# Editing a nanobody against Fusobacterium Cas2

The surface that this nanobody covers on the CRISPR-associated endonuclease Cas2 from Fusobacterium is mostly helical, with a little adjoining loop and strand. It mixes charged, polar and hydrophobic side chains.

Target sequence: MKYIISYDISNNIKRKEFSIFLISNNFIRIQKSIFLGEIKKEFLLEKTLIFNSFLNNKNDSLFICPLCCEDLYKSYFLGKTFDLDNFDSFKQFILF

Starting nanobody, which has no reliably predicted pose: QVQLVETGGGSVQAGDSLTLSCAASERISSILTMGWYRQVPGKEREPVAALVGDDDEINYADSVEGRFTISRDNAKNTMYLRMSSLKPEDTAVYYCAAMVGGRGSGFKRYWGQGTQVTVSS

Computed backbone of the complex, before any changes:
């Protein structure tokens, strides 16, 4: 299942470590602090304990949203595309 | 198992310099980050400096940028933290850490035992 992960992490080192951790788990960057990936729910639940280890519980937040293929196909991306070039289904919707 | 051992801590006066060393017992494959954390009693460990990714992108906490320098000697499996212009607020136990990860659930963080740095005014 596809997921969007969006984060607001105040510490610059933890924020960088989290982004590298997501990339190492085959998530791709779609905005500065927003990643898209496909993972089974069982593995996502296991990884949420690891995700929480990057957060300061008073100042940081993590938003994880499942995204079905239909809604993703209907989506639009404008401006900078980051790593979206690896998703052929989005190239036709990328605008200035 | 990978063991990390810190050396180089001690007591110094404000304005002095120290260099910390972290020796790894063996080469760590699949490294995501290596770095230094510090902990003041009653507070959580906080990151100080890190080498991130395959190209060792250097990152510093705002409180130490310009004063501390992180580096690595791959031939010796050793990471260094050169601390200059030390302040009393740099007093803490310093830990070296390695974060390794991989496919599936292979995430693991290794910690050293810690070395005390004390800076007197």
């Amino acid at each position: 299942m596809k997921y969007i992960i969006s984060y607001d992490i105040s510490n610059n080192i933890k924020r960088k470590e989290f982004s590298i951790f997501l990339i190492s788990n085959n998530f791709i960057r779609i905005q500065k602090s927003i990643f898209l990936g496909e993972i089974k729910k069982e593995f996502l639940l296991e990884k949420t304990l690891i995700f929480n280890s990057f957060l300061n519980n008073k100042n940081d937040s993590l938003f994880i949203c499942p995204l079905c293929c239909e809604d993703l196909y209907k989506s639009y991306f404008l401006g900078k595309t980051f790593d979206l070039d690896n998703f052929d289904s989005f190239k036709q919707f990328i605008l200035f | 198992q990978v063991q990390l051992v810190e050396t180089g801590g001690g007591s110094v006066q404000a304005g002095d310099s120290l260099t910390l060393s972290c020796a790894a017992s063996e080469r760590i494959s699949s490294i995501l980050t290596m770095g230094w954390y510090r902990q003041v009693p009653g507070k959580e460990r906080e990151p100080v400096a890190a080498l991130v990714g395959d190209d060792d992108e250097i990152n510093y906490a705002d409180s130490v940028e310009g004063r501390f320098t992180i580096s690595r000697d791959n031939a010796k499996n050793t990471m260094y933290l050169r601390m200059s212009s030390l302040k009393p607020e740099d007093t803490a136990v310093y830990y070296c850490a390695a974060m390794v990860g991989g496919r599936g659930s292979g995430f693991k963080r290794y910690w050293g035992q810690g070395t005390q740095v004390t800076v007197s005014s």

All structures are computed, and each edit's effect is inferred from how a model scores the interface, so nothing here is measured. Each candidate is built on and compared with the incumbent, the best design so far. Edits always refer to the binder, and numbering runs sequentially along each chain, not by an antibody scheme.

## Thr33Ser

Thr33Ser, in CDR1, scores far above the starting design and becomes the incumbent. The binder now has a defined pose, with Ser33 touching and hydrogen-bonding to target Glu17. Both side chains carry a hydroxyl, so shedding threonine's methyl may let it approach the carboxylate more easily.

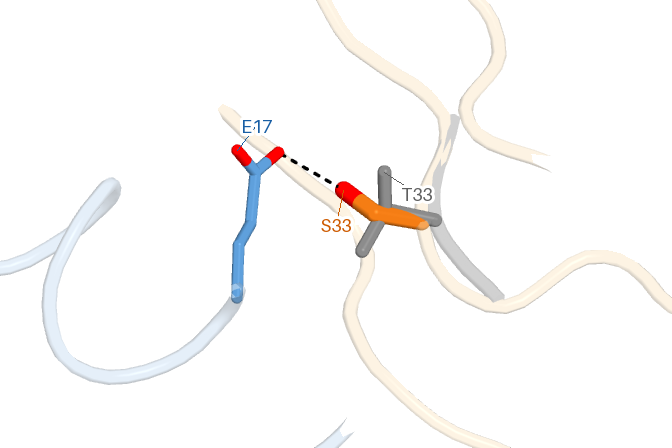
Thr33Ser beside target Glu17, with the old side chain gray, the new one orange and target residues blue. The close-ups each come from a single predicted structure, whose polar contacts are dashed; the discussion ignores those that don't recur across predictions.

## Glu57Asp

With Glu57Asp in CDR2, predicted affinity is essentially unchanged, and Glu57 stays. Both acids form a salt bridge with target Lys16, whose flexible side chain can probably accommodate either length.

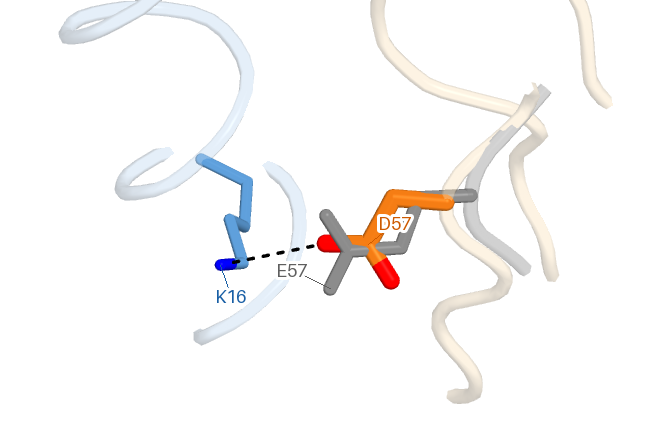
Glu57Asp beside target Lys16.

## Gly101Leu and Ser105Leu

Gly101Leu and Ser105Leu, both in CDR3, bring a predicted gain and are carried forward. Neither original residue holds a steady contact. Leu101 now rests on target Ser24, while Leu105 nestles among target Phe21, Asn25, Phe27, Ile39, Lys47 and Phe51 and hydrogen-bonds to Asn25 through its backbone. Covering this largely hydrophobic patch plausibly outweighs the loss of binder Tyr37's hydrogen bond to target Glu17, though the two edits are not separated here.

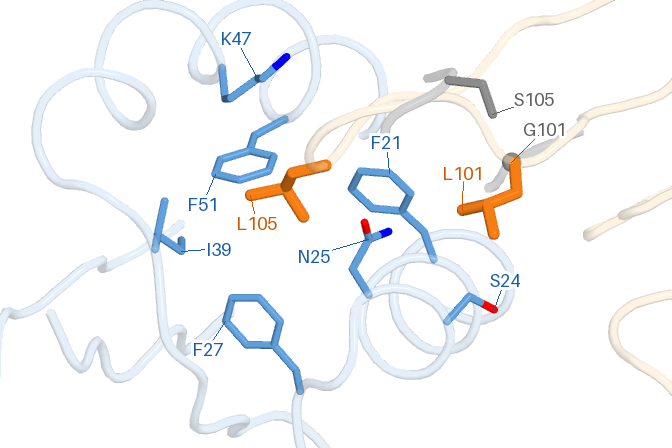
Gly101Leu and Ser105Leu near target Phe21, Ser24, Asn25, Phe27, Ile39, Lys47 and Phe51, with the old binder superimposed on the new pose.

## Leu101Pro and Phe107Leu

The CDR3 pair Leu101Pro and Phe107Leu scores level with the incumbent and is not kept. Pro101 still meets target Ser24, and Leu107 reaches target Phe21, Ile50 and Phe54, just as phenylalanine does. A nonaromatic hydrophobic side chain seems adequate here.

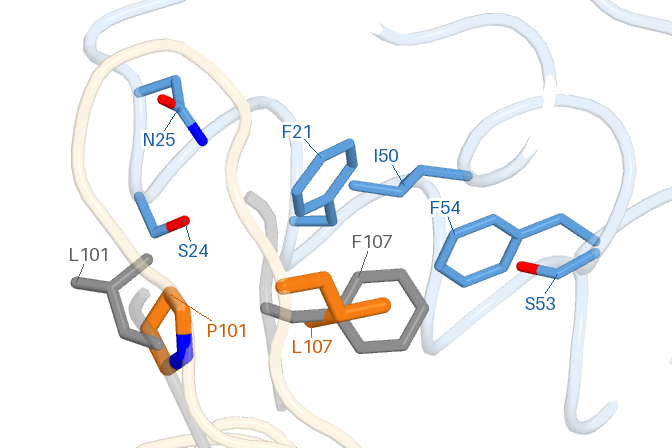
Leu101Pro and Phe107Leu near target Phe21, Ser24, Ile50 and Phe54.

## Val52Pro and Phe107Glu

Predicted affinity falls sharply with Val52Pro in CDR2 and Phe107Glu in CDR3, and the incumbent stands. No reliable pose remains. In the incumbent, Val52 lies against target Lys16, Glu17 and Ile20. Proline could distort that stretch of backbone, and glutamate would bring a charge to the hydrophobic surface under position 107. Either could be responsible.

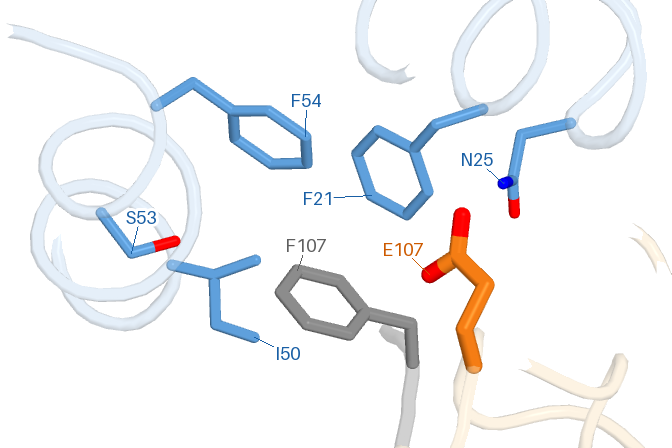
Phe107Glu near target Phe21, Ile50 and Phe54, with the candidate superimposed on the incumbent's pose.

## Asn59Asp and Met99Tyr

Asn59Asp in CDR2 and Met99Tyr in CDR3 score far below the incumbent and are discarded. Asn59 normally touches target Lys16, and Met99 fits against target Glu17, Phe21 and Phe54. A rigid ring may crowd the space that flexible methionine occupies, but the candidate has no dependable pose to check, and the aspartate may also contribute.

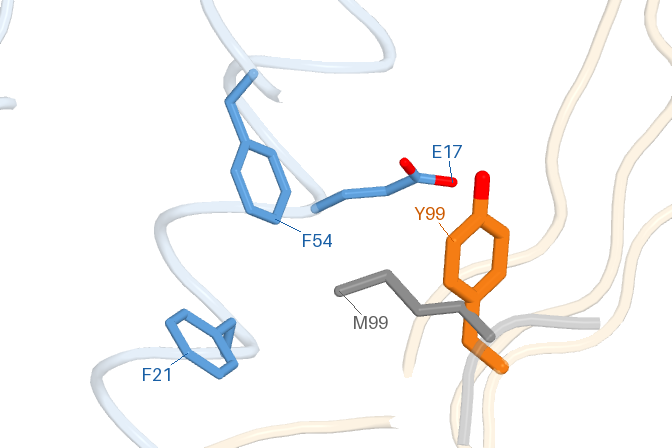
Met99Tyr near target Glu17, Phe21 and Phe54, with the candidate superimposed on the incumbent's pose.

## Gly53His and Asn59Arg

Two CDR2 edits, Gly53His and Asn59Arg, make predicted binding much weaker and are dropped. Again the model cannot place the binder with confidence. Gly53 only grazes target Ile20 and may leave little room for a ring, while arginine would put positive charge beside target Lys16.

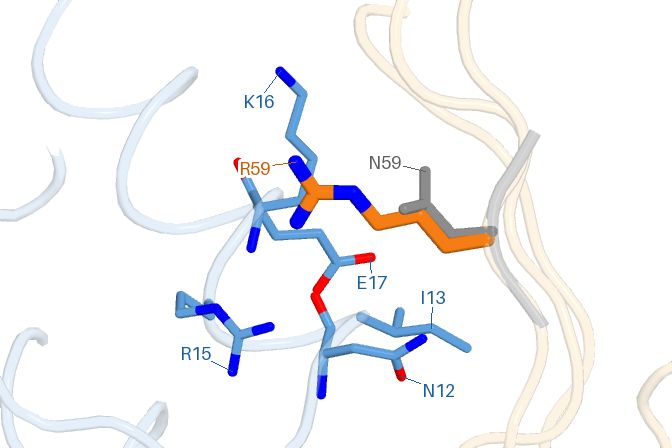
Asn59Arg near target Asn12, Ile13 and Lys16, with the candidate superimposed on the incumbent's pose.

## Leu105Ser

Reverting one CDR3 position with Leu105Ser lowers predicted affinity, so leucine stays. Serine keeps the backbone hydrogen bond to target Asn25 and adds a second bond to it, but gives up all of leucine's packing. Binder Met99 also loses touch with target Phe21. This single edit shows that Leu105 contributes, probably because hydrophobic burial is worth more here than an extra polar contact.

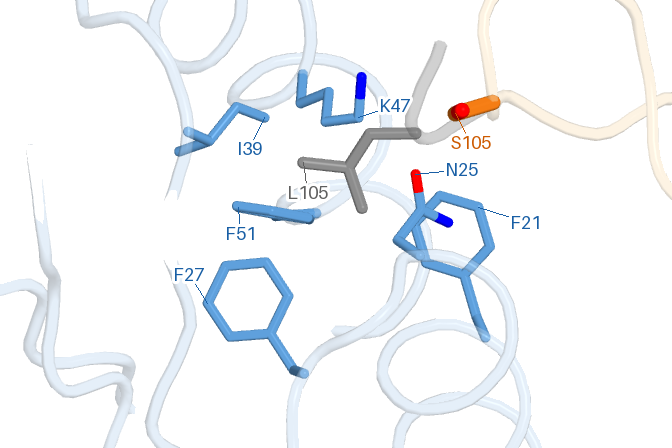
Leu105Ser near target Phe21, Asn25, Phe27, Ile39, Lys47 and Phe51.

## Met99Leu and Phe107Ala

Met99Leu with Phe107Ala, both in CDR3, leaves predicted binding about where it was, and neither is adopted. Leu99 keeps target Glu17 and Phe54 but loses Phe21, while Ala107 retains only Phe21. Binder Leu101 picks up a contact with that same ring, which may partly compensate. A large side chain at 107 is apparently dispensable in this setting.

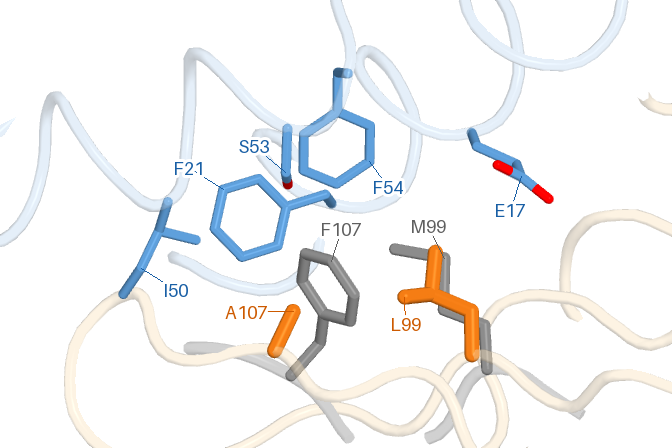
Met99Leu and Phe107Ala near target Glu17, Phe21, Ile50 and Phe54.

## Gly53Asp

Gly53Asp in CDR2 produces a large predicted loss and is set aside. Asp53 presses against target Ile20, which glycine only brushes, and binder Ala50 gains a contact with target Ile13. Added contacts do not explain the result. A carboxylate may be costly beside a hydrocarbon, or the loop may need glycine's backbone freedom.

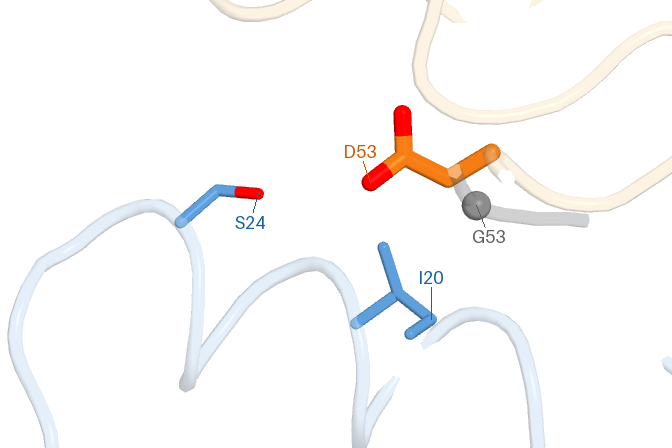
Gly53Asp near target Ile20 and Ser24.

## Gly106Asp and Phe107Tyr

Predicted affinity rises with Gly106Asp and Phe107Tyr in CDR3, making this candidate the incumbent. Where glycine makes only glancing contact, Asp106 forms a salt bridge with target Lys47 and leans on Ile50. Tyr107 preserves the ring's contacts with target Phe21, Ile50 and Phe54 and adds a hydrogen bond to Ser53. Binder Leu105 also reaches target Phe43. The pair appears to add polar partners without sacrificing packing, but the credit cannot be divided.

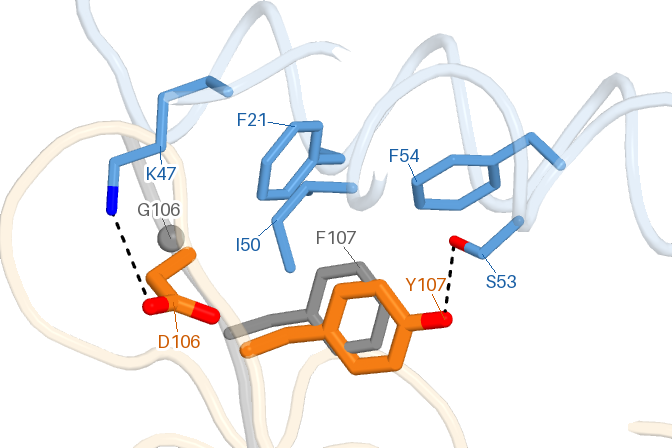
Gly106Asp and Phe107Tyr near target Phe21, Lys47, Ile50, Ser53 and Phe54.

## Met99Leu and Leu105Gly

For the CDR3 edits Met99Leu and Leu105Gly, predicted affinity is far lower, and the incumbent holds. The pose becomes uncertain. Glycine has no side chain to fill the target hollow around Phe21, Ile39, Phe43 and Phe51. It is the likelier cause, since Leu99 is tolerated alongside Ala107, whereas serine at 105 already brings a predicted loss.

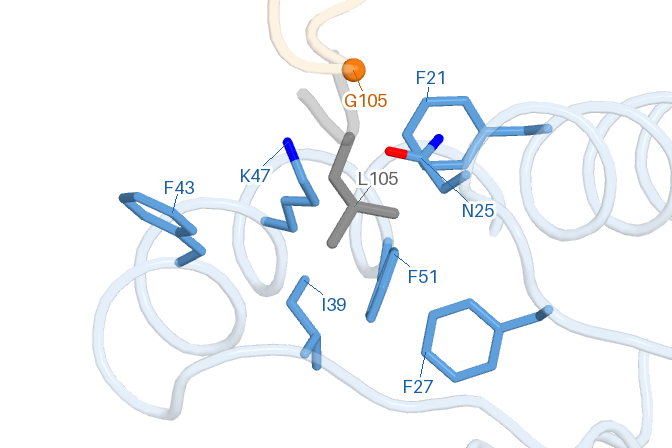
Leu105Gly near target Phe21, Ile39, Phe43, Lys47 and Phe51.

## Asp106Thr and Tyr107Arg

Asp106Thr and Tyr107Arg, in CDR3, score far below the incumbent and go no further. The model settles on no clear pose. Threonine cannot form the salt bridge with target Lys47, and arginine replaces a ring lying on target Phe21, Ile50 and Phe54 with a charged group. This echoes the Glu107 candidate, although neither charge is tested alone.

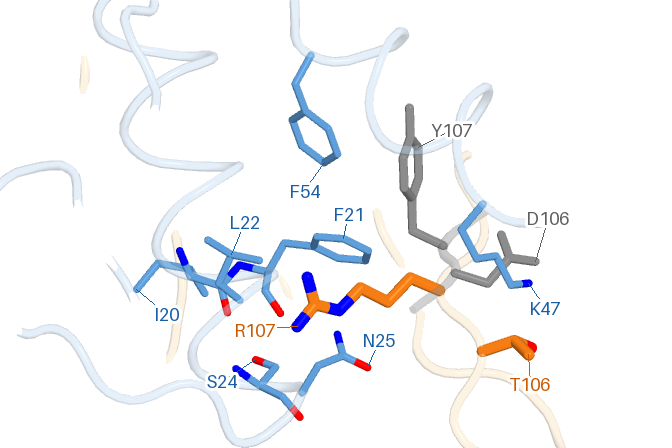
Asp106Thr and Tyr107Arg near target Phe21, Lys47 and Phe54, with the candidate superimposed on the incumbent's pose.

## Met99Lys

Met99Lys in CDR3 makes no clear difference to predicted affinity, so methionine remains. Lysine trades contacts with target Phe21 and Phe54 for a salt bridge with Glu17, while binder Arg109 loses its own bridge to that glutamate. Binder Leu32 gains contacts with target Glu17, Ile20 and Phe54, and binder Tyr107 slips off Phe21. These exchanges seem to cancel.

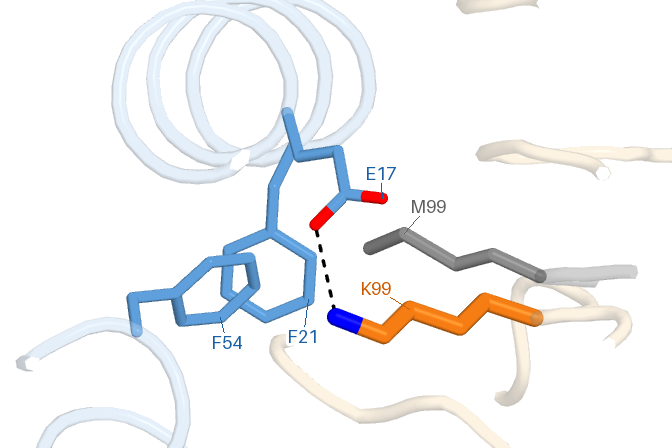
Met99Lys near target Glu17, Phe21 and Phe54.

## Asn59Gln and Leu105Tyr

Predicted binding is weaker with Asn59Gln in CDR2 and Leu105Tyr in CDR3, and both are left behind. Gln59 keeps target Lys16 and adds Ile13. Tyr105 still touches target Asn25, Phe27 and Ile39 and hydrogen-bonds to the Glu38 backbone, but loses Phe21, Phe43, Lys47 and Phe51. That suggests the ring fits the hollow less well than leucine, though the glutamine's effect is not isolated.

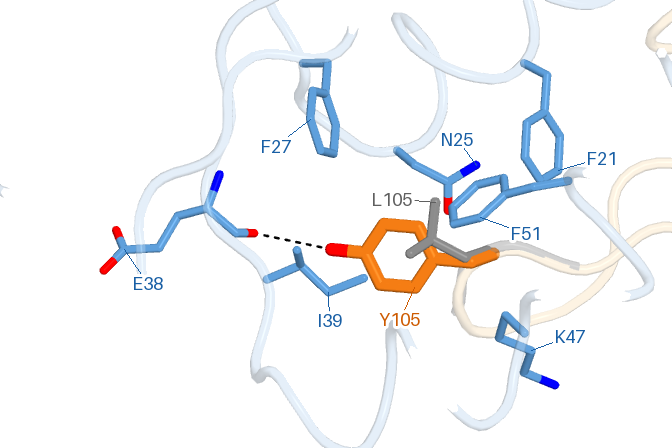
Leu105Tyr near target Phe21, Asn25, Phe27, Glu38, Ile39 and Phe51.

## Glu57Tyr and Tyr107Leu

Glu57Tyr in CDR2 and Tyr107Leu in CDR3 give a steep predicted loss and are not retained. Tyr57 touches target Ile13 and Lys16 but cannot form the salt bridge. Leu107 keeps target Ile50 and Phe54, losing Phe21 and the hydrogen bond to Ser53. Binder Leu32 gains contacts, while framework Pro47 leaves target Ile13 and Lys14. Because Leu107 is tolerated in an earlier candidate, the missing acid is a plausible cause, but both edits may matter.

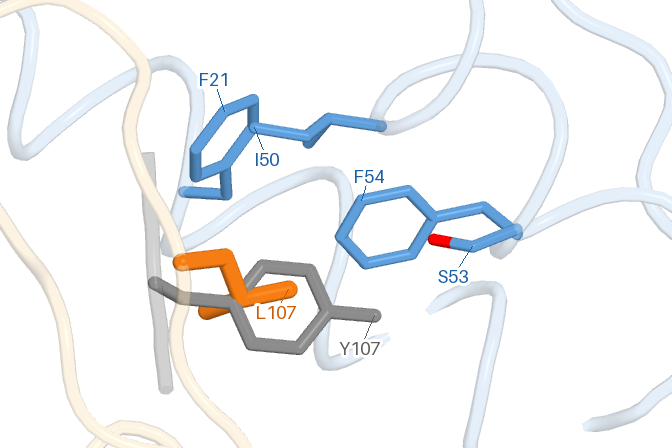
Tyr107Leu near target Phe21, Ile50, Ser53 and Phe54.

## What this target wants from a binder

The best design carries Thr33Ser, Gly101Leu, Ser105Leu, Gly106Asp and Phe107Tyr. It scores far above the start, with a moderately confident predicted interface.

Final sequence: QVQLVETGGGSVQAGDSLTLSCAASERISSILSMGWYRQVPGKEREPVAALVGDDDEINYADSVEGRFTISRDNAKNTMYLRMSSLKPEDTAVYYCAAMVLGRGLDYKRYWGQGTQVTVSS

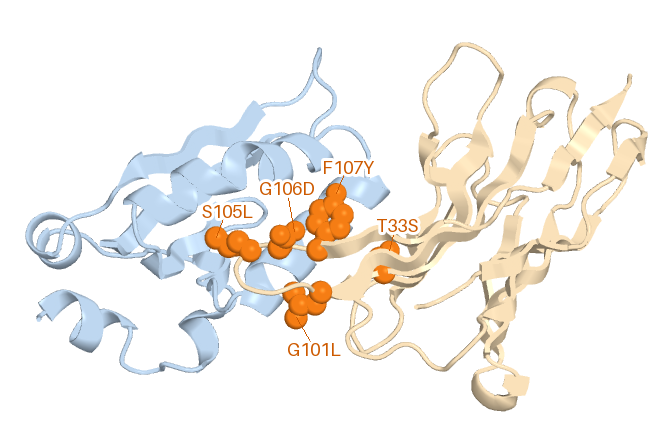
The final complex, with the target pale blue, the binder pale orange and side chains that differ from the start as orange spheres.

The predictions favor a hydrophobic CDR3 anchor bordered by matched polar contacts. Leucine at binder position 105 fills the hollow around target Phe21, Ile39, Phe43 and Phe51. Beside it, Asp106 pairs with target Lys47, and Tyr107 covers target Phe21, Ile50 and Phe54 while bonding to Ser53. Outside CDR3, the preferred choices are serine at 33, facing target Glu17, and an acid of either length at 57, facing target Lys16.

Binder positions 99 and 101 are more forgiving: candidates with leucine or lysine at 99, or proline at 101, hold level.

The clearest things to avoid are aspartate at 53 and serine at 105, each of which lowers predicted affinity on its own. Paired edits also argue, less firmly, against glycine or tyrosine at 105, a charge at 107 or 59, proline at 52, histidine at 53, tyrosine at 99 and removal of the acid at 57.